# Editing a minibinder against a bacterial flavodoxin-like protein

Our target is a flavodoxin-like domain-containing protein from bacteria.

Target sequence: MKILVVYYSYSGITRRLAEDIALITGGDLREIKPQKPYSFSYNTAVKEAREEIERGYCPPLIQGTESVEDADIIFIGSPNWLKTFAPPVLSFLKAVDLDGKTIIPFCTHGGGGFGRMIEDYKNECKNSIIKEGIALKGDYSFDELKNRLNSNM

Starting binder: DEDEEELTKVVMQLMELMIGSAYDPELQAKYAKKLIKAIEKYAKNKKLSKELKDLYKEIKEHLKELEQ

Folding the sequences together gives this model.
């Protein structure tokens, strides 16, 4: 069984969760990197994120779209942005063949959990098995993470 | 410098938490206050870059709007 842990991270919060998942599961890490990083300005970053999410924009990626053929289970991580996954994750979903794969979503959030993220994964990945997933705040404990992993695996 | 890099990481994390709390003004205000405090602590002993000065002004204005 081969496990892949794919993630997008803006501030590093999601990266840390991805690293912990990879440590516990033995999965391979893969970072999704957009060609253009989001703004350091709060007002600009919110505006960029909202507009891209609303129109279904797929920002170009410089990293992360390698074949997933060899993976059986794919963890896909994103911060919760405006109730869903960040746009670079959509770019990844459209760039790889996820048919027949088991997808375990994970996210970091400020208080909103997954929002509509699971529904959005199901809409984008109709021929994949979408598990319950793992939604955690950035101050999660290692034991909390282990319990959530057991529920999904 | 390492101190500014550390501040930038903390600031980006708090800003992302604000973005993720867009529907909850109390949580946004909580994270905005932490972001402001982190910048002010650094600024007691060091000059802020233009980027950090601009962000500080943005977050203070946003907090005023949240607390009305």
């Amino acid at each position: 069984m081969k496990i892949l842990v794919v993630y997008y991270s803006y501030s590093g919060i999601t990266r840390r969760l991805a690293e912990d998942i990879a440590l516990i599961t033995g999965g391979d890490l893969r970072e999704i990197k957009p060609q253009k990083p989001y703004s350091f300005s709060y007002n600009t970053a919110v505006k960029e994120a909202r507009e891209e999410i609303e129109r279904g924009y797929c920002p170009p990626l410089i990293q992360g779209t390698e074949s997933v053929e060899d993976a059986d289970i794919i963890f896909i991580g994103s911060p919760n942005w405006l109730k869903t996954f960040a746009p670079p994750v959509l770019s990844f979903l459209k760039a790889v063949d996820l048919d027949g794969k088991t997808i375990i979503p994970f996210c970091t959030h400020g208080g909103g959990g997954f929002g509509r993220m699971i529904e959005d994964y199901k809409n984008e990945c109709k021929n994949s098995i979408i598990k319950e997933g793992i939604a955690l705040k950035g101050d999660y404990s290692f034991d909390e993470l282990k319990n959530r992993l057991n529920s999904n695996m | 410098d390492e101190d500014e890099e550390e501040l930038t990481k903390v600031v980006m994390q708090l800003m992302e938490l604000m973005i993720g709390s867009a529907y909850d003004p109390e949580l946004q205000a909580k994270y905005a206050k932490k972001l402001i405090k982190a910048i002010e602590k650094y600024a007691k002993n060091k000059k802020l870059s233009k980027e950090l000065k601009d962000l500080y002004k943005e977050i203070k204005e946003h907090l005023k709007e949240l607390e009305q």

Every structure and outcome we discuss is a computed prediction, not a measurement.

## M12A/E16K/E51K/E58L

We begin with M12A/E16K/E51K/E58L, a far poorer predicted binder than the start, which remains our baseline. Originally, binder M12 and E51 rest on target F40, binder E16 hydrogen-bonds to target S11 and W81, and binder E58 bonds to target S41 and the Y42 backbone. The variant cannot be placed reliably. Removing those glutamates is a plausible cause, but we cannot separate the four edits.

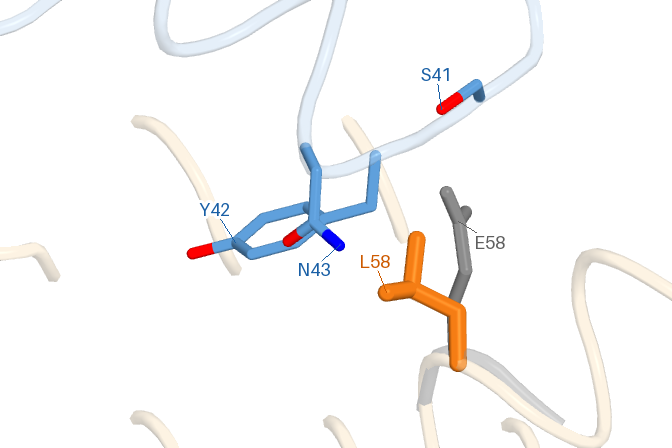
E58L, overlaid on the earlier pose, with the old side chain gray, the new one orange, and target S41, Y42 and N43 blue. Only one of the repeated predictions is pictured each time, with dashes for its possible hydrogen bonds; some don't hold up in repeat predictions, and the text doesn't count them.

## E5K/L55V

E5K/L55V is a better predicted binder and becomes the baseline. Binder position 5 has no lasting target contact, while the smaller V55 still meets target F40. Elsewhere, binder G20 gains a backbone hydrogen bond to target G110, and binder M15 leaves target Y10 and F40. The first helix may be settling differently, through either edit.

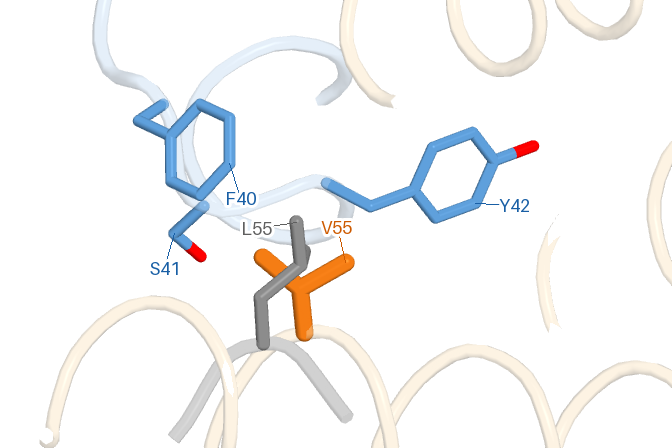
L55V beside target F40, S41 and Y42.

## S21V/Y23D

With S21V/Y23D we get a comparable predicted binder, and keep neither edit. Binder position 21 only grazes the target either way. Aspartate gives up the tyrosine's packing against target L82 and K83, so that ring seems dispensable, or new contacts elsewhere compensate.

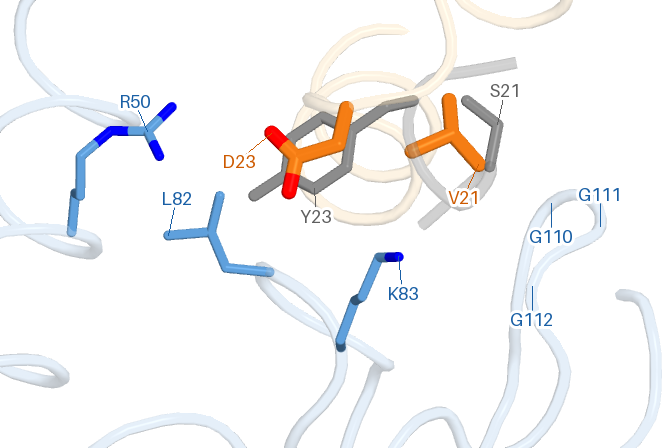
Y23D and S21V with target R50, L82, K83 and G110 to G112.

## K9I/E58N

K9I/E58N is a poorer predicted binder, so the baseline stands. Binder position 9 loses only a glancing contact with target S11. Binder N58 hydrogen-bonds to target S41 and N43 but misses the Y42 backbone, suggesting that glutamate's reach or charge matters.

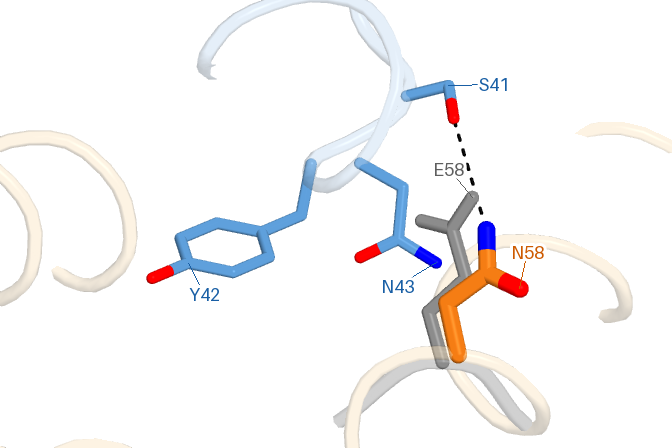
E58N facing target S41, Y42 and N43.

## M12N/V55M

We set aside M12N/V55M, a much poorer predicted binder. Binder N12 still touches target Y10, S11 and F40, and binder M55 reaches beyond target F40 to S41 and Y42. Lost contacts therefore offer no explanation. Perhaps a polar amide suits the two aromatic rings less well than methionine does.

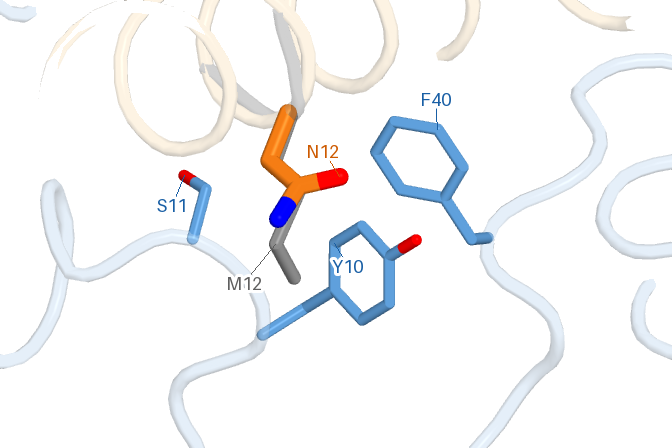
M12N among target Y10, S11 and F40.

## K9R/Q13M/E16F/S21N

K9R/Q13M/E16F/S21N gives a far poorer predicted binder and is dropped. It has no dependable pose, so we reason from the baseline, where binder K9 and S21 are peripheral but Q13 and E16 both hydrogen-bond to target S11. Methionine and phenylalanine probably cannot replace those polar interactions.

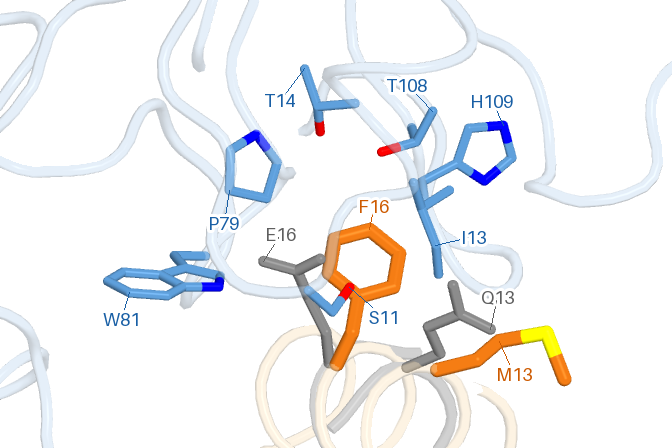
E16F and Q13M near target S11, I13, P79, W81 and H109.

## L52V/H62N

L52V/H62N is neither a better nor a poorer predicted binder, and the baseline stays. Binder V52 retains target F40, while binder N62 retains target Y42 and adds a hydrogen bond to N43. Both positions appear to tolerate these smaller side chains.

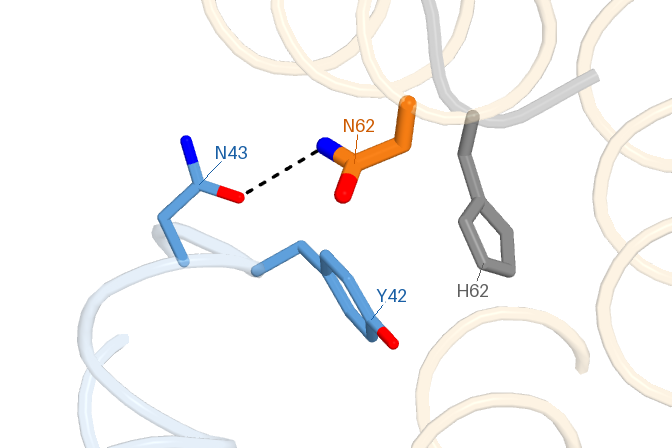
H62N next to target Y42 and N43.

## I19L/I59M

I19L/I59M makes a better predicted binder, and we carry both edits forward. Binder L19 leaves target Y42, stays against V46, W81 and L82, and gains a backbone hydrogen bond with L82. Binder M59 keeps the contact with target Y42. Binder G20 also gains a backbone bond to target N80, so closer backbone pairing may contribute.

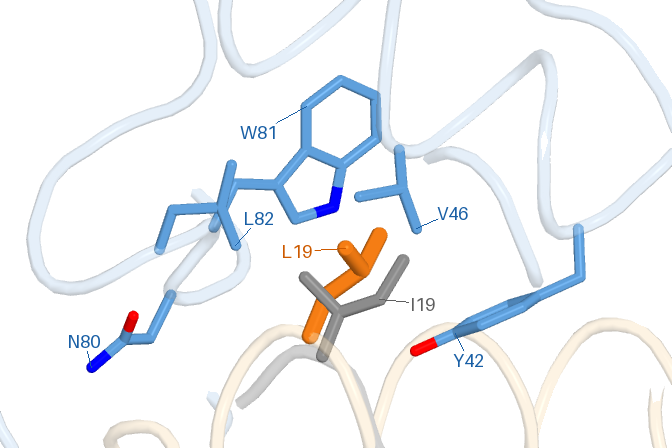
I19L amid target Y42, V46, N80, W81 and L82.

## A22P/A43R

A22P/A43R is a much poorer predicted binder, and we leave it behind. Binder position 43 stays off the interface. Binder P22 now leans on target L82, while binder L19 loses that packing and binder G20 loses backbone bonds to target G110 and G111. Proline's rigid ring may reshape the binder's loop.

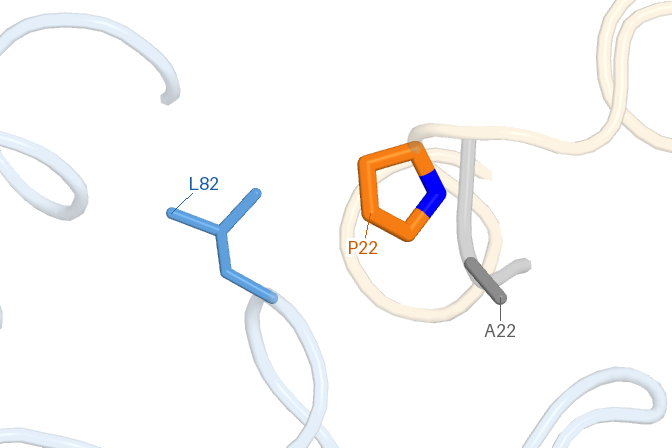
A22P beside target L82, with the old binder overlaid on the new pose.

## Y31W/M59F

Y31W/M59F yields a poorer predicted binder and is not kept. Like tyrosine, binder W31 hydrogen-bonds to the backbone of target G110, and binder F59 still meets target Y42. The contacts do not explain the decline.

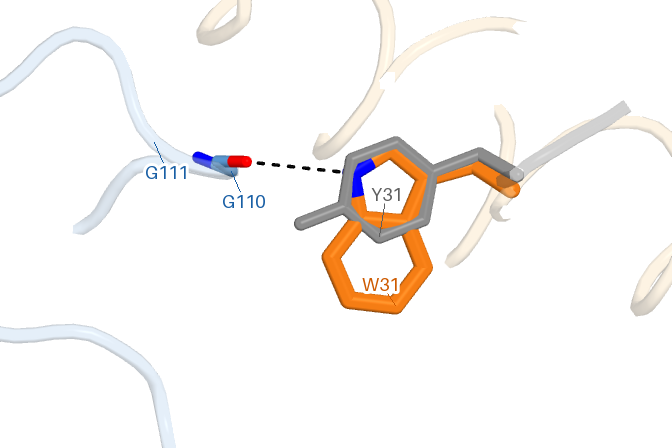
Y31W against target G110 and G111.

## E16P/E51D

A far poorer predicted binder comes from E16P/E51D, leaving the baseline unchanged. No reliable pose emerges. Binder E51 ordinarily touches target F40, but the likelier trouble is proline, which removes the carboxylate serving target S11 and W81 and tends to disrupt helices.

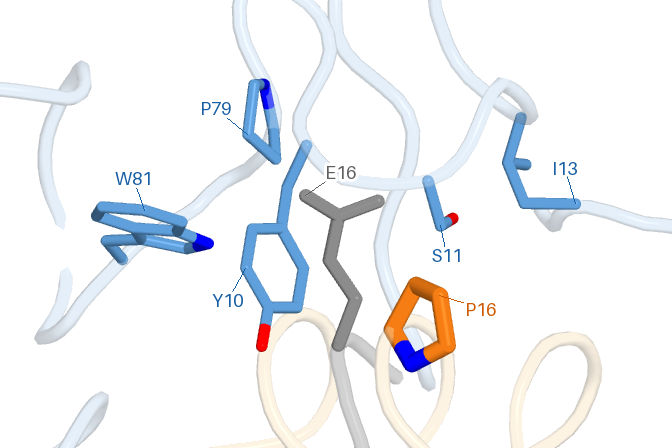
E16P with target Y10, S11, I13, P79 and W81.

## L52F/E58R

L52F/E58R is a poorer predicted binder, so we discard it. Binder F52 keeps target F40, though binder V55 loses it. Binder R58 touches target N43 without glutamate's hydrogen bonds to S41 and the Y42 backbone. Arginine is a donor, and this site seems to prefer an acceptor.

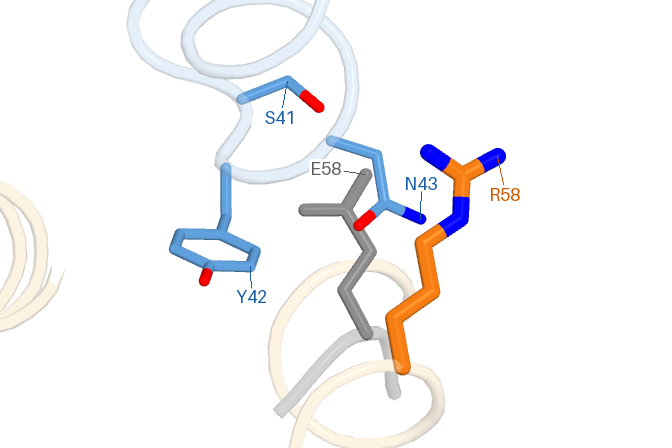
E58R alongside target S41, Y42 and N43.

## L19F/L27G

With L19F/L27G we have a much poorer predicted binder, and the baseline holds. Binder F19 reaches target Y42 and A45 but loses both packing and backbone bonding with L82. Binder G27 no longer contacts target G111. The ring may be too bulky, or glycine may loosen the second helix.

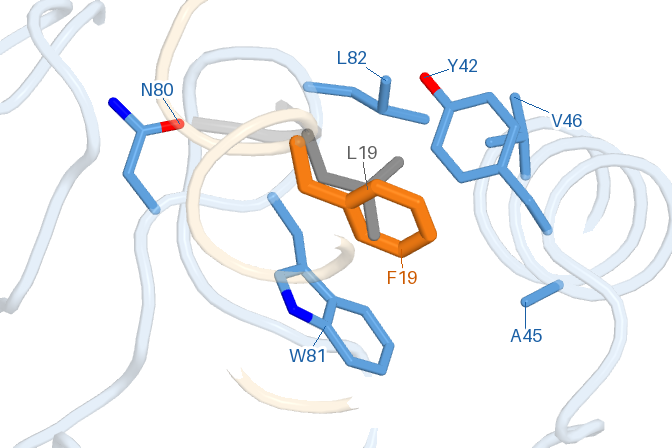
L19F among target Y42, A45, V46, W81 and L82.

## L17A/M18L/S21A/E58Y

L17A/M18L/S21A/E58Y is a far poorer predicted binder and goes no further. Binder L18 keeps target Y42, but binder A17 loses target I13, and binder A21 loses its faint contacts. Binder Y58 lies against target Y42 and N43 without glutamate's hydrogen bonds. Binder G20 also loses its backbone bonds to target G110 through G112, so several losses may add up.

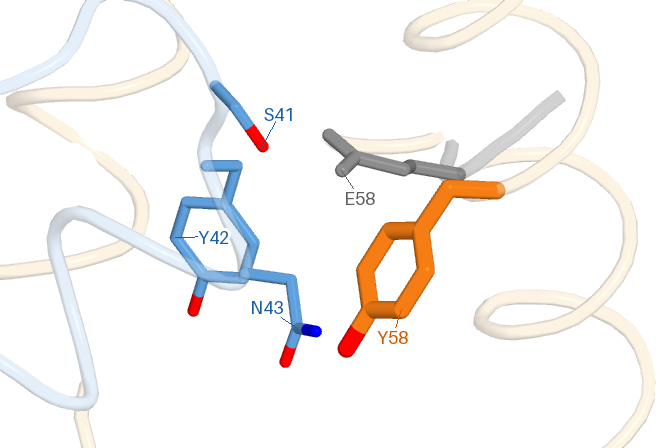
E58Y near target S41, Y42 and N43.

## E16A/Y31W

E16A/Y31W produces a far poorer predicted binder, which we do not keep. Its placement on the target is uncertain. Since Y31W retains a pose when paired with M59F, suspicion falls on alanine, whose side chain cannot hydrogen-bond to target S11 or W81.

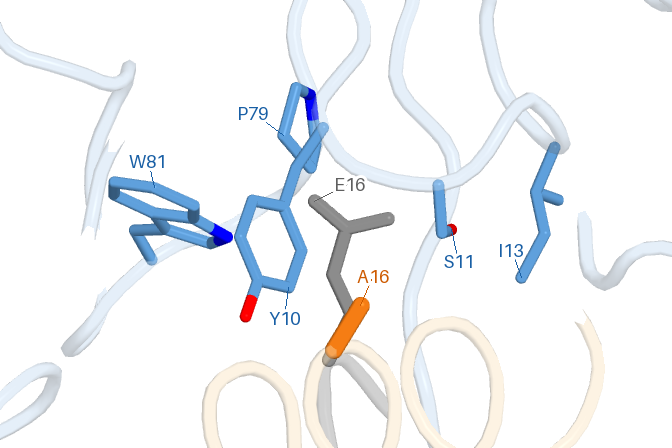
E16A facing target Y10, S11, P79 and W81.

## T8V/M15I/E16D/L19I

T8V/M15I/E16D/L19I is a better predicted binder and our new baseline. Binder D16 loses target P79 but preserves the hydrogen bonds to S11 and W81, suggesting that the carboxylate matters more than its reach. Binder V8 stays on target F40, and binder I15 adds target Y10. Binder I19 trades packing on target L82 for Y42 and A45, while keeping the L82 backbone bond. Elsewhere, binder Q28 and E58 gain hydrogen bonds to target Y42 and N43 respectively, as binder G20 loses those to target N80 and G110. No single edit can take the credit.

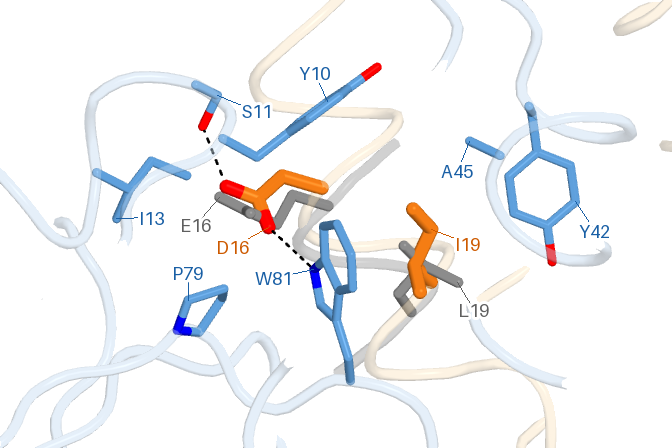
L19I and E16D with target Y10, S11, Y42, A45 and W81.

## Q13I/L27Q/E58Y/M59L

Q13I/L27Q/E58Y/M59L is a much poorer predicted binder, and we retain the baseline. There, binder Q13 touches target S11 and I13, binder L27 meets target G111, and binder M59 meets target Y42. The variant lacks a trustworthy pose, so we can only suspect that removing the hydrogen bonds of binder E58 contributes.

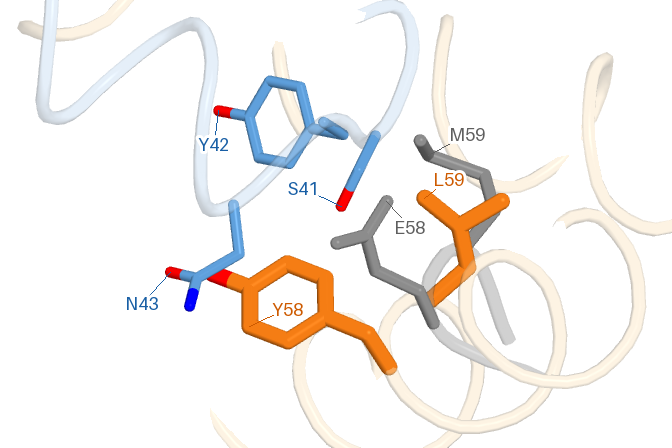
E58Y and M59L beside target S41, Y42 and N43.

## What this target wants

Our best design carries E5K/T8V/M15I/E16D/L55V/I59M, with position 19 back at isoleucine. It is a far better predicted binder than the start, with a confidently modelled interface.

Final binder: DEDEKELVKVVMQLIDLMIGSAYDPELQAKYAKKLIKAIEKYAKNKKLSKELKDVYKEMKEHLKELEQ

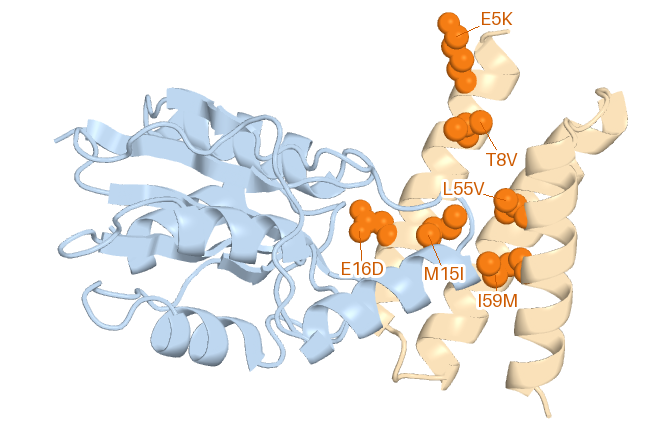
The final complex, with the target pale blue, the binder pale orange, and side chains that differ from the start as orange spheres.

The predictions favor two acidic anchors on the binder. Aspartate or glutamate at 16 bonds to target S11 and W81, and glutamate at 58 bonds to target S41, Y42 and N43. Every variant with anything else at either position is a poorer predicted binder, though always with other edits present.

Around these anchors, the predictions favor mostly hydrophobic packing. Binder V8, V11, M12, L52 and V55 gather around target F40, while binder I15, M18 and M59 cover target Y42. Isoleucine or leucine at binder position 19 fits against target V46 and W81, and binder Y31 bonds to the backbone of target G110. Binder positions 21, 23, 52 and 62 appear more forgiving.

With the same caution about combined edits, the predictions argue against a polar residue at binder position 12, aromatic bulk at 19, proline at 22 and glycine at 27. Above all, they favor keeping both carboxylates, with moderately sized nonpolar side chains between them.